User: A tyrosine at the very end of the chain marks the site on this target, a peptidoglycan-binding protein from an unclassified Ruegeria, or possibly one domain of it. The binder is an antibody Fv.

Target: MTKRTAAEDKARNEEVGLQLDQPTRQRVEETLTRLGYDAGPSDGVFDDRTRTAIRGFQKEWHFVETGYLDEVTFVRLLAIGIY

Starting binder: VH: QVQLQQSGPGLVKPSGTLSLTCAVSGASLSNWIMWSWVRQSPGRGLEWIGGILMARFTFYSPSLKSRVTMSVDQPKNQFSLHLTSVTAADTAVYYCARREYNDDYWGQGTLVTVSS VL: DIQLTQSPSSLSVSVGDRVTITCRASQAISFMLAWYQQKPGKAPKLLLYAADKLQSGVPSRFSGSGSGTDFTLTISSLQPEDFATYYCQHGDEYVFFGGGTKVEIK

A model of the two together, with the target as the first chain:
């Protein structure tokens, strides 16, 4: 049984609410990789390496380290990935 | 090839609404990219007005957000700017623009004059 | 809210001169800075992104440096086509431009 904090549950629900399709999830993994995080393969499947990469991004940019794409994490990641 | 073509009136009366449209060919507005409006005036230089990310998320400059809205017409692959309650300070050349990681695309520019 | 302060606001220089333009952010922005060149009547043109990376087709005499708050655009030997106005730009979900630096013939 995996236990999540309230913050993790909230962020996981926000990620579900984004309704990301597979190409969108692939772009997230590609962007994390280009920014220097080990996100695993960019195949649109968010695995443990992807979650660790998201936490690393959140830590570096002073967000709560949930490992899930809440709206603010998702928007920041895409906006920064332009640079 | 991505191309941005602007349209809209170049003259707006004070207290009116400035409205411009950017038609995009060669890329989809629902893709990964922030599609933006930027303006330029002699007094303030370049000023970002706002953007739409993935045709879903809007971001407006804090100084303008009370007067600005942006919208997308996905079937026509167009995005639009609306700026309300205009004054002479809003006279500027308006550009739609988008930035890819290592590329940059701008519309042709539209001079909008706010005059009584 | 982030302010970008460029200096100088203008330069009078000769062909062949080394030109240095600075941009200071009001708070740390890491490498998240771009440089644009603009000629009269034209849209701005991206020169550098991510503080120090050259856009495709930009001559190698252009270079960028810096991170955090202090950034520099350098033109190692100015050419006639380089007389223009230069802007720094920072963005995440919001975008900010510097006030510009006009580089003009002496």
């Amino acid at each position: 049984m995996t236990k999540r904090t309230a913050a993790e549950d909230k962020a996981r629900n926000e990620e579900v609410g984004l309704q990301l399709d597979q190409p969108t999830r692939q772009r997230v993994e590609e962007t994390l990789t280009r920014l220097g995080y080990d996100a695993g393969p960019s195949d649109g499947v968010f695995d443990d390496r992807t979650r660790t990469a998201i936490r690393g991004f959140q830590k570096e940019w002073h967000f709560v380290e949930t490992g899930y794409l809440d709206e603010v994490t998702f928007v920041r990641l895409l906006a920064i990935g332009i640079y | 090839q991505v191309q941005l073509q602007q349209s809209g009136p170049g003259l707006v009366k004070p207290s009116g609404t400035l409205s411009l449209t950017c038609a995009v060919s060669g890329a989809s507005l629902s893709n990964w990219i922030m599609w933006s409006w930027v303006r330029q005036s002699p007094g303030r230089g370049l000023e970002w007005i706002g953007g739409i990310l993935m045709a879903r998320f809007t971001f407006y400059s804090p100084s303008l957000k009370s007067r600005v809205t942006m919208s997308v017409d996905q079937p026509k692959n167009q995005f639009s700017l609306h700026l309300t309650s205009v004054t002479a300070a809003d006279t500027a050349v308006y550009y739609c623009a988008r930035r890819e990681y290592n590329d940059d695309y701008w519309g042709q520019g539209t001079l909008v004059t706010v005059s009584s | 809210d982030i302010q970008l302060t460029q200096s100088p606001s203008s330069l009078s220089v000769s062909v062949g001169d080394r030109v240095t333009i600075t941009c200071r952010a009001s708070q740390a922005i890491s490498f998240m800075l771009a440089w644009y060149q603009q000629k009269p009547g034209k849209a701005p043109k991206l020169l550098l992104y991510a503080a120090d990376k050259l856009q495709s087709g930009v001559p190698s005499r252009f270079s960028g440096s810096g991170s955090g708050t202090d950034f520099t655009l350098t033109i190692s030997s100015l050419q006639p086509e380089d007389f223009a106005t230069y802007y720094c730009q920072h963005g995440d979900e919001y975008v900010f431009f510097g006030g510009g630096t006009k580089v003009e013939i002496k």

Numbering runs sequentially along each chain, not by an antibody scheme. Where does the binder sit?

Advisor: All structures and outcomes here are computed, not measured. VH CDR-H1 and CDR-H2 lie against a helical patch including the target's Phe74, Val75 and Leu78. CDR-H3 reaches the terminal Ile82 and Tyr83, while VL CDR-L3 pairs its acids with the target's Arg76. Each mutant is made from, and compared with, the running best.

User: VH Arg99, in CDR-H3, rests against the target's Ile82 and Tyr83. Would R99L make the binder better?

Advisor: Probably not; it looks worse, so the starting design stays. The mutant's position on the target is too uncertain to read contacts from. Leucine may be too short for this spot, but that is a guess.

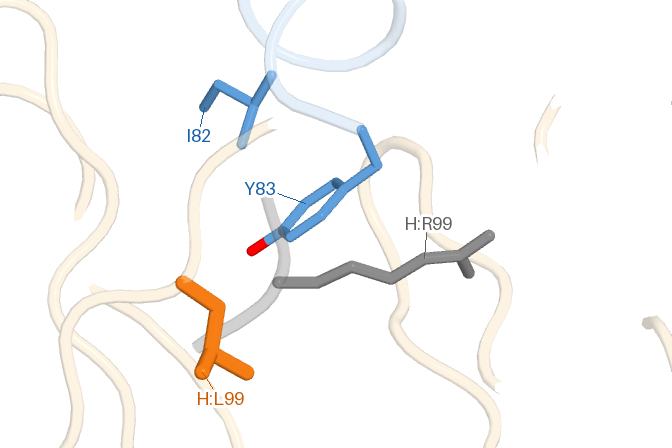
VH R99L near Ile82 and Tyr83, with the old side chain gray, the new one orange and the target's residues blue. Here and below, any dashes link polar atoms that lie close in one sampled model; a bond that most other predictions lack is treated as absent in the text.

User: VH Tyr101 lies against the target's Arg34 and Tyr83, while VL Gly91, in CDR-L3, only grazes Tyr83. Are VH Y101R and VL G91Y together expected to increase affinity?

Advisor: Yes, an increase is expected, and this mutant becomes the running best. VH Arg101 forms a salt bridge with the target's Glu30 and hydrogen-bonds to the backbone of Ile82 and Tyr83, despite lying near the like-charged Arg27. VL Tyr91, Leu46 and Tyr49 now pack around Tyr83, and VL Tyr36 hydrogen-bonds to it. Enclosing the target's tail plausibly helps, though neither change can be credited alone.

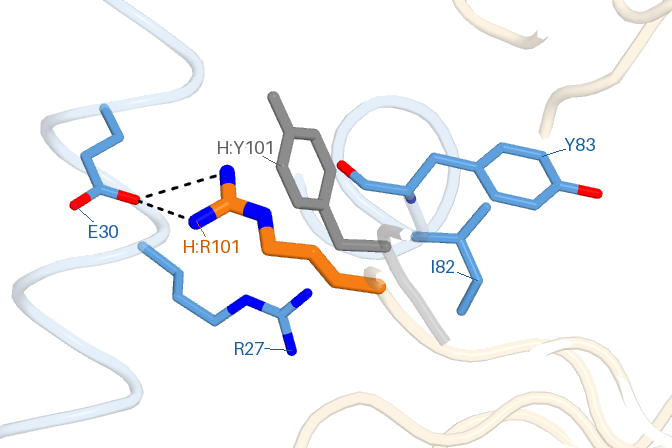
VH Y101R with the target's Arg27, Glu30, Ile82 and Tyr83, the old binder laid onto the new pose.

User: VH Ile33, in CDR-H1, just brushes the target's Ile82. I33A: keep or toss, binding-wise?

Advisor: Keep; predicted binding improves greatly, giving a new running best. Alanine hardly touches Ile82 either, but VH Trp32 gains the target's Phe74, and VH Arg56 hydrogen-bonds to the backbone of Leu18. VH Met34 loses Ile82, and VH Arg99 its hydrogen bond to Tyr83. Less bulk perhaps lets the neighboring loops settle against the helices.

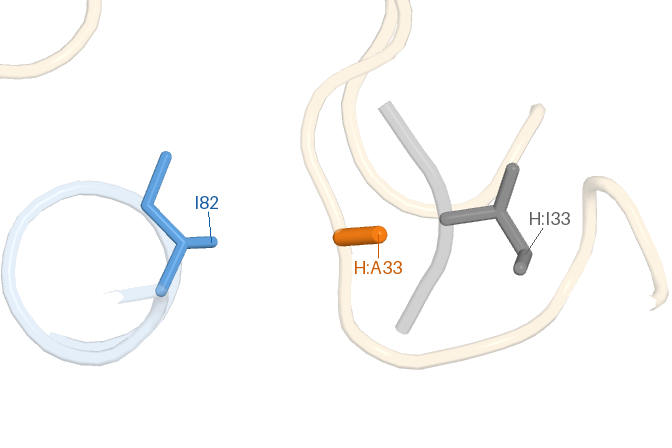
VH I33A beside the target's Ile82.

User: VH Met54, in CDR-H2, sits against the target's Phe74 and Leu78. Would M54K make the binder better?

Advisor: Probably not; it looks far worse and is dropped. Lysine keeps Leu78 but loses Phe74. It is flexible like methionine, but its charged tip is likely costly to place against a hydrophobic patch.

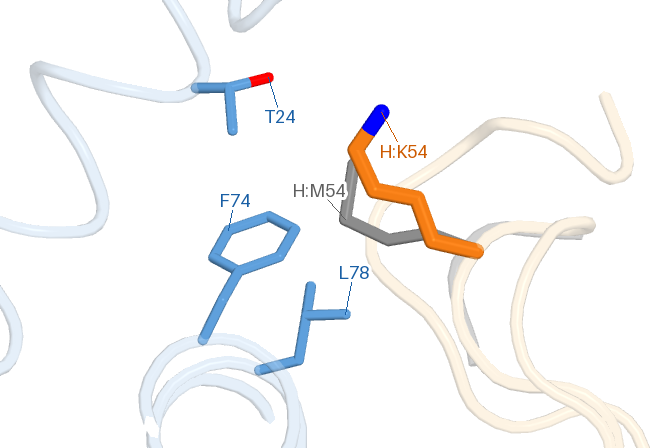
VH M54K with the target's Thr24, Phe74 and Leu78.

User: VH Arg56, in CDR-H2, hydrogen-bonds to the backbone of the target's Leu18, and VL Tyr49, in the framework, lies against Tyr83. Are VH R56D and VL Y49E together expected to increase affinity?

Advisor: No; a large decrease is expected, so neither is kept. VH Asp56 finds no lasting contact. VL Glu49 trades Tyr83 for a salt bridge with the target's Arg34, while VL Asp92 pairs with Arg76 and VL Glu93 leaves Val75. The new salt bridges apparently cannot repay the losses, though the blame cannot be divided.

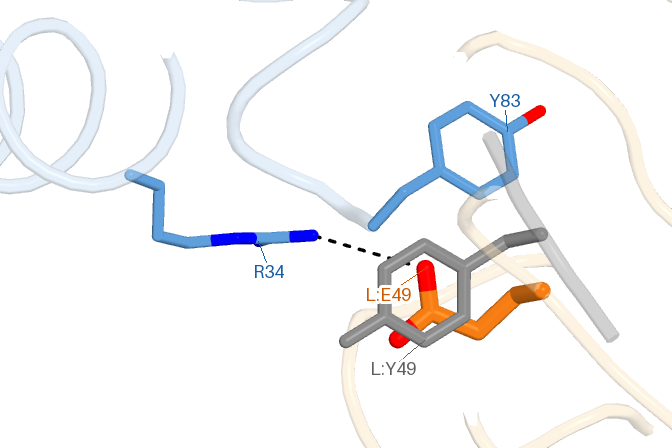
VL Y49E with the target's Arg34 and Tyr83.

User: VH Arg101 pairs with the target's Glu30 and touches Arg27, Ile82 and Tyr83; VL Tyr49 also touches Tyr83. VH R101K with VL Y49F: keep or toss?

Advisor: Either. Predicted binding is about the same, and the running best stands. Lysine loses Glu30 and Arg27 but retains the backbone bond to Ile82, and both new residues pack against Tyr83. Neither the salt bridge nor the tyrosine hydroxyl seems essential, unless the changes offset each other.

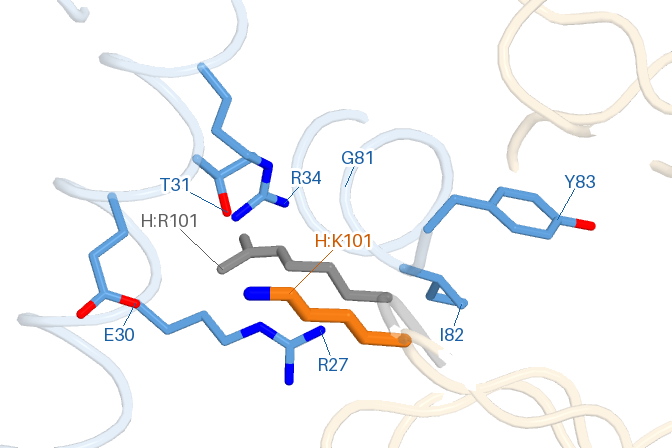
VH R101K among target residues including Arg27, Glu30, Arg34, Ile82 and Tyr83.

User: VL Tyr91 contacts the target's Ile80 and Tyr83. Would Y91L make the binder better?

Advisor: Probably not; it looks unchanged, so tyrosine stays. Leucine touches Ile82 and Tyr83, and its backbone hydrogen-bonds to Tyr83, while VH Trp32 loses Ile82. Hydrophobic bulk seems sufficient here, with or without a ring.

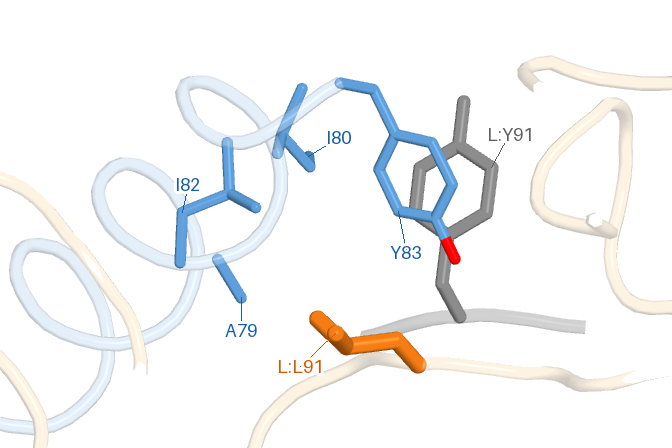
VL Y91L with the target's Ala79, Ile80, Ile82 and Tyr83.

User: Back to VL Tyr49, against the target's Tyr83. Is Y49H expected to increase affinity?

Advisor: No; a decrease is expected, and it is set aside. Histidine scarcely reaches Tyr83, although VL Asp92 and Glu93 gain contact with the target's Arg76. A smaller, more polar ring probably covers Tyr83 less well than tyrosine or phenylalanine does.

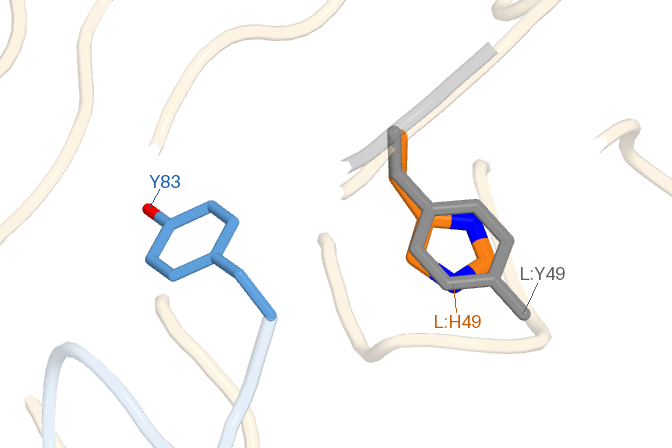
VL Y49H beside the target's Tyr83, the old binder laid onto the new pose.

User: VH Arg56 still bonds to the backbone of the target's Leu18. R56E: keep or toss?

Advisor: Toss; predicted binding worsens. Glutamate, like aspartate, makes no stable contact, and VH Trp32 loses the target's Phe74. Arginine can donate a hydrogen bond to a backbone carbonyl and these acids cannot, which probably explains the loss.

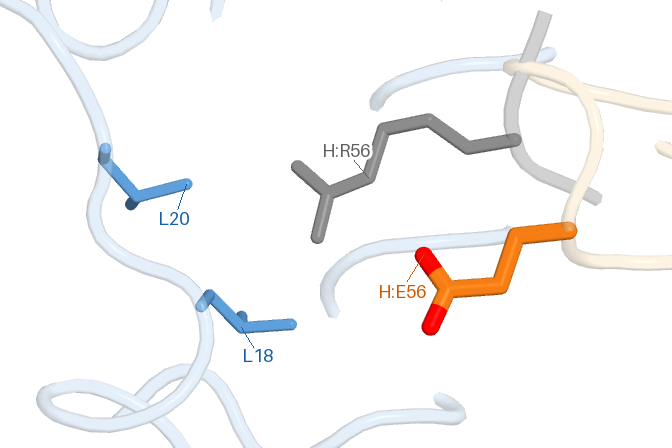
VH R56E near the target's Leu18 and Leu20.

User: VH Ala33 skims the target's Ile82, and VH Met54 lies on Phe74 and Leu78. Would A33M plus M54Y make the binder better?

Advisor: Probably not; it looks worse, so both are discarded. Met33 only brushes the target's Arg27 and Ile82, and Tyr54 keeps Phe74 but exchanges Leu78 for Thr24. VH Arg56 gains a salt bridge with Glu71. VH Trp32 picks up Leu77 but loses Thr24, Ile82 and its hydrogen bond to Leu78's backbone. Extra bulk at either position may displace the tryptophan.

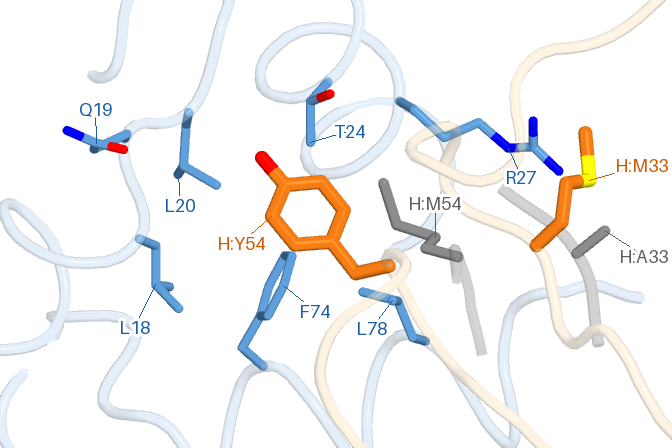
VH M54Y and A33M among target residues including Thr24, Arg27, Phe74 and Leu78.

User: VH Arg99 still rests against the target's Ile82 and Tyr83. Is R99Y expected to increase affinity?

Advisor: Yes, an increase is expected, making this the running best. Tyrosine touches the same residues, and VL Glu93 gains contact with the target's Arg76. A broad ring may fit the tail better than arginine does. Leucine looked worse here, albeit in the starting design, so simply removing the charge is an unlikely explanation.

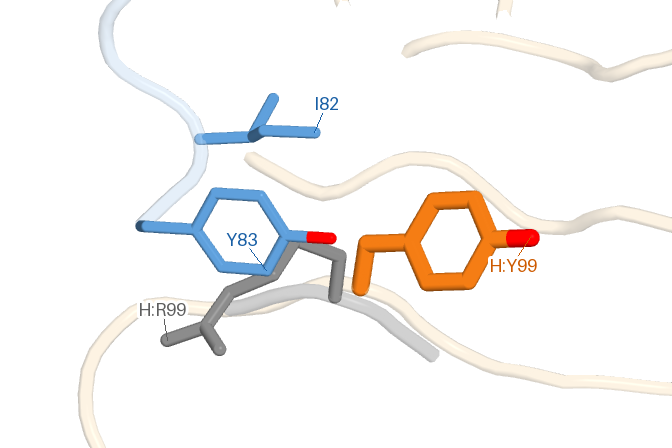
VH R99Y with the target's Ile82 and Tyr83.

User: VL Ser30, in CDR-L1, lightly touches the target's Trp61. S30K: keep or toss?

Advisor: Either. Predicted binding is essentially unaffected, so serine stays. Lysine forms a salt bridge with the target's Glu60 and lies against Trp61. However, VL Phe31 shifts from Trp61 to Arg34 and Ile80, and VL Met32 also loses Trp61. Gains and losses may cancel.

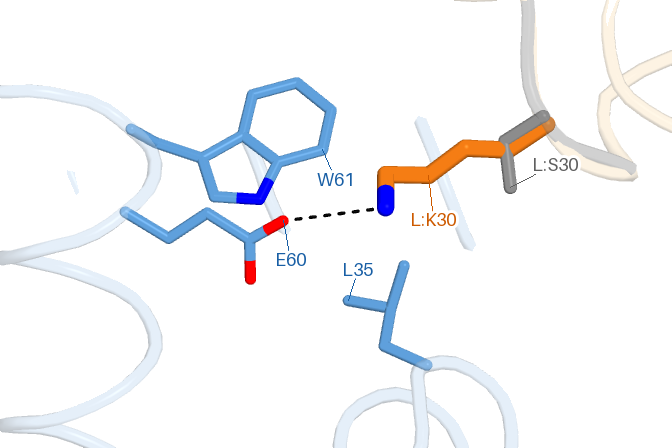
VL S30K with the target's Leu35, Glu60 and Trp61, the old binder laid onto the new pose.

User: VH Glu100, in CDR-H3, makes only glancing contact with the target's Arg27, Ile82 and Tyr83. Would E100D make the binder better?

Advisor: Probably not; it looks unchanged and is not carried forward. Aspartate forms a salt bridge with Arg27, and VL Tyr91 gains Ile82. The charge pairing may do little more than repay the cost of shedding water.

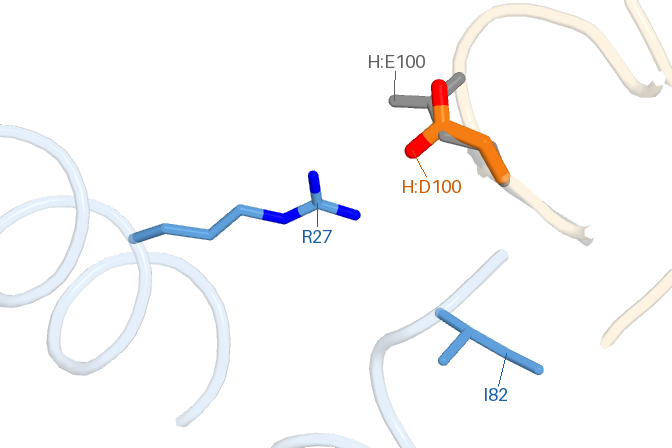
VH E100D with the target's Arg27 and Ile82.

User: VL Ser30 grazes the target's Trp61, and VL Asp92, in CDR-L3, grazes Arg76, Ala79 and Ile80. Are S30K and D92T together expected to increase affinity?

Advisor: No; a large decrease is expected, so the running best stands. Lys30 pairs with the target's Glu60 and bonds to Leu35's backbone, while Thr92 packs against Trp61. Across the interface, VH Trp32 and Met54 both lose Phe74. Since S30K alone looks neutral, suspicion falls on D92T or on the combination.

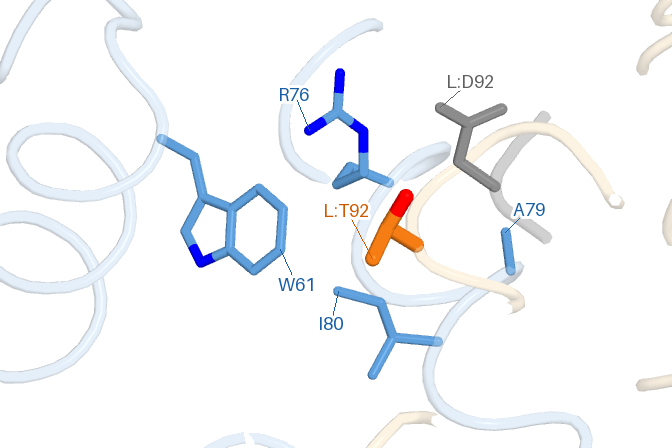
VL D92T with the target's Trp61, Arg76, Ala79 and Ile80.

User: Then take VL Asp92 alone, with its light contacts to the target's Arg76, Ala79 and Ile80. D92T: keep or toss?

Advisor: Toss; predicted binding worsens sharply, so this change suffices for the drop. Threonine only skims Trp61 and Arg76. Again VH Trp32 and Met54 lose Phe74, and VH Arg101 loses its packing against Arg34. Aspartate's own contacts don't explain so large an effect; its charge near Arg76, or its influence on the loop, may orient the whole binder.

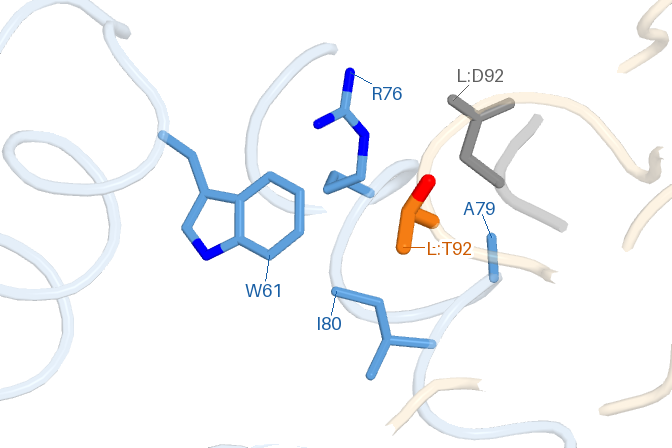
VL D92T alone, near the target's Trp61, Arg76, Ala79 and Ile80.

User: Which design is best overall, and what does this target want?

Advisor: The best carries VH I33A, R99Y and Y101R with VL G91Y. It is predicted to bind far better than the start, with a confidently modelled interface.

Final binder: VH: QVQLQQSGPGLVKPSGTLSLTCAVSGASLSNWAMWSWVRQSPGRGLEWIGGILMARFTFYSPSLKSRVTMSVDQPKNQFSLHLTSVTAADTAVYYCARYERNDDYWGQGTLVTVSS VL: DIQLTQSPSSLSVSVGDRVTITCRASQAISFMLAWYQQKPGKAPKLLLYAADKLQSGVPSRFSGSGSGTDFTLTISSLQPEDFATYYCQHYDEYVFFGGGTKVEIK

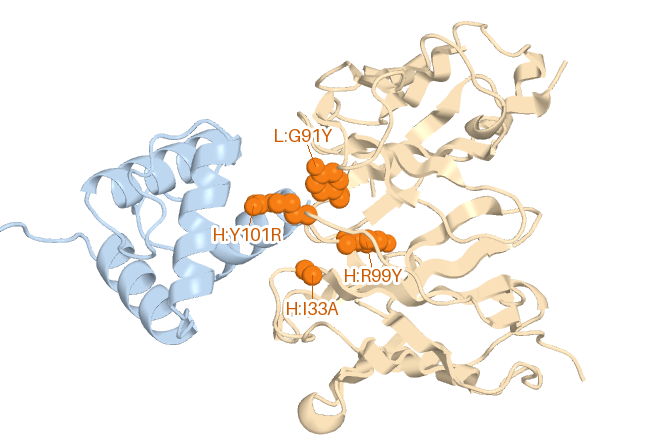
The final complex, with the target pale blue, the binder pale orange and the side chains that differ from the start as orange spheres.

The predictions favor enclosing the target's Ile82 and Tyr83 with a tyrosine at VH 99, tyrosine or phenylalanine at VL 49, and hydrophobic bulk at VL 91. Arginine at VH 101, or apparently lysine, adds a backbone bond to the tail, while VL Tyr36 and Gln89 hydrogen-bond to Tyr83.

On the helical patch around Phe74, Val75 and Leu78, they favor hydrophobic cover from VH Trp32, Leu53, Met54, Phe57 and Phe59, with a small residue at VH 33. At the edges, they favor keeping VH Arg56 for the backbone of Leu18, and VL Asp92 and Glu93 near Arg76.

They disfavor lysine at VH 54, added bulk at VH 33 and 54 together, acids at VH 56, leucine at VH 99, histidine at VL 49 and threonine at VL 92. Extra salt bridges alone bring no predicted gain, while losing cover on Phe74 or Tyr83 repeatedly accompanies weaker predicted binding.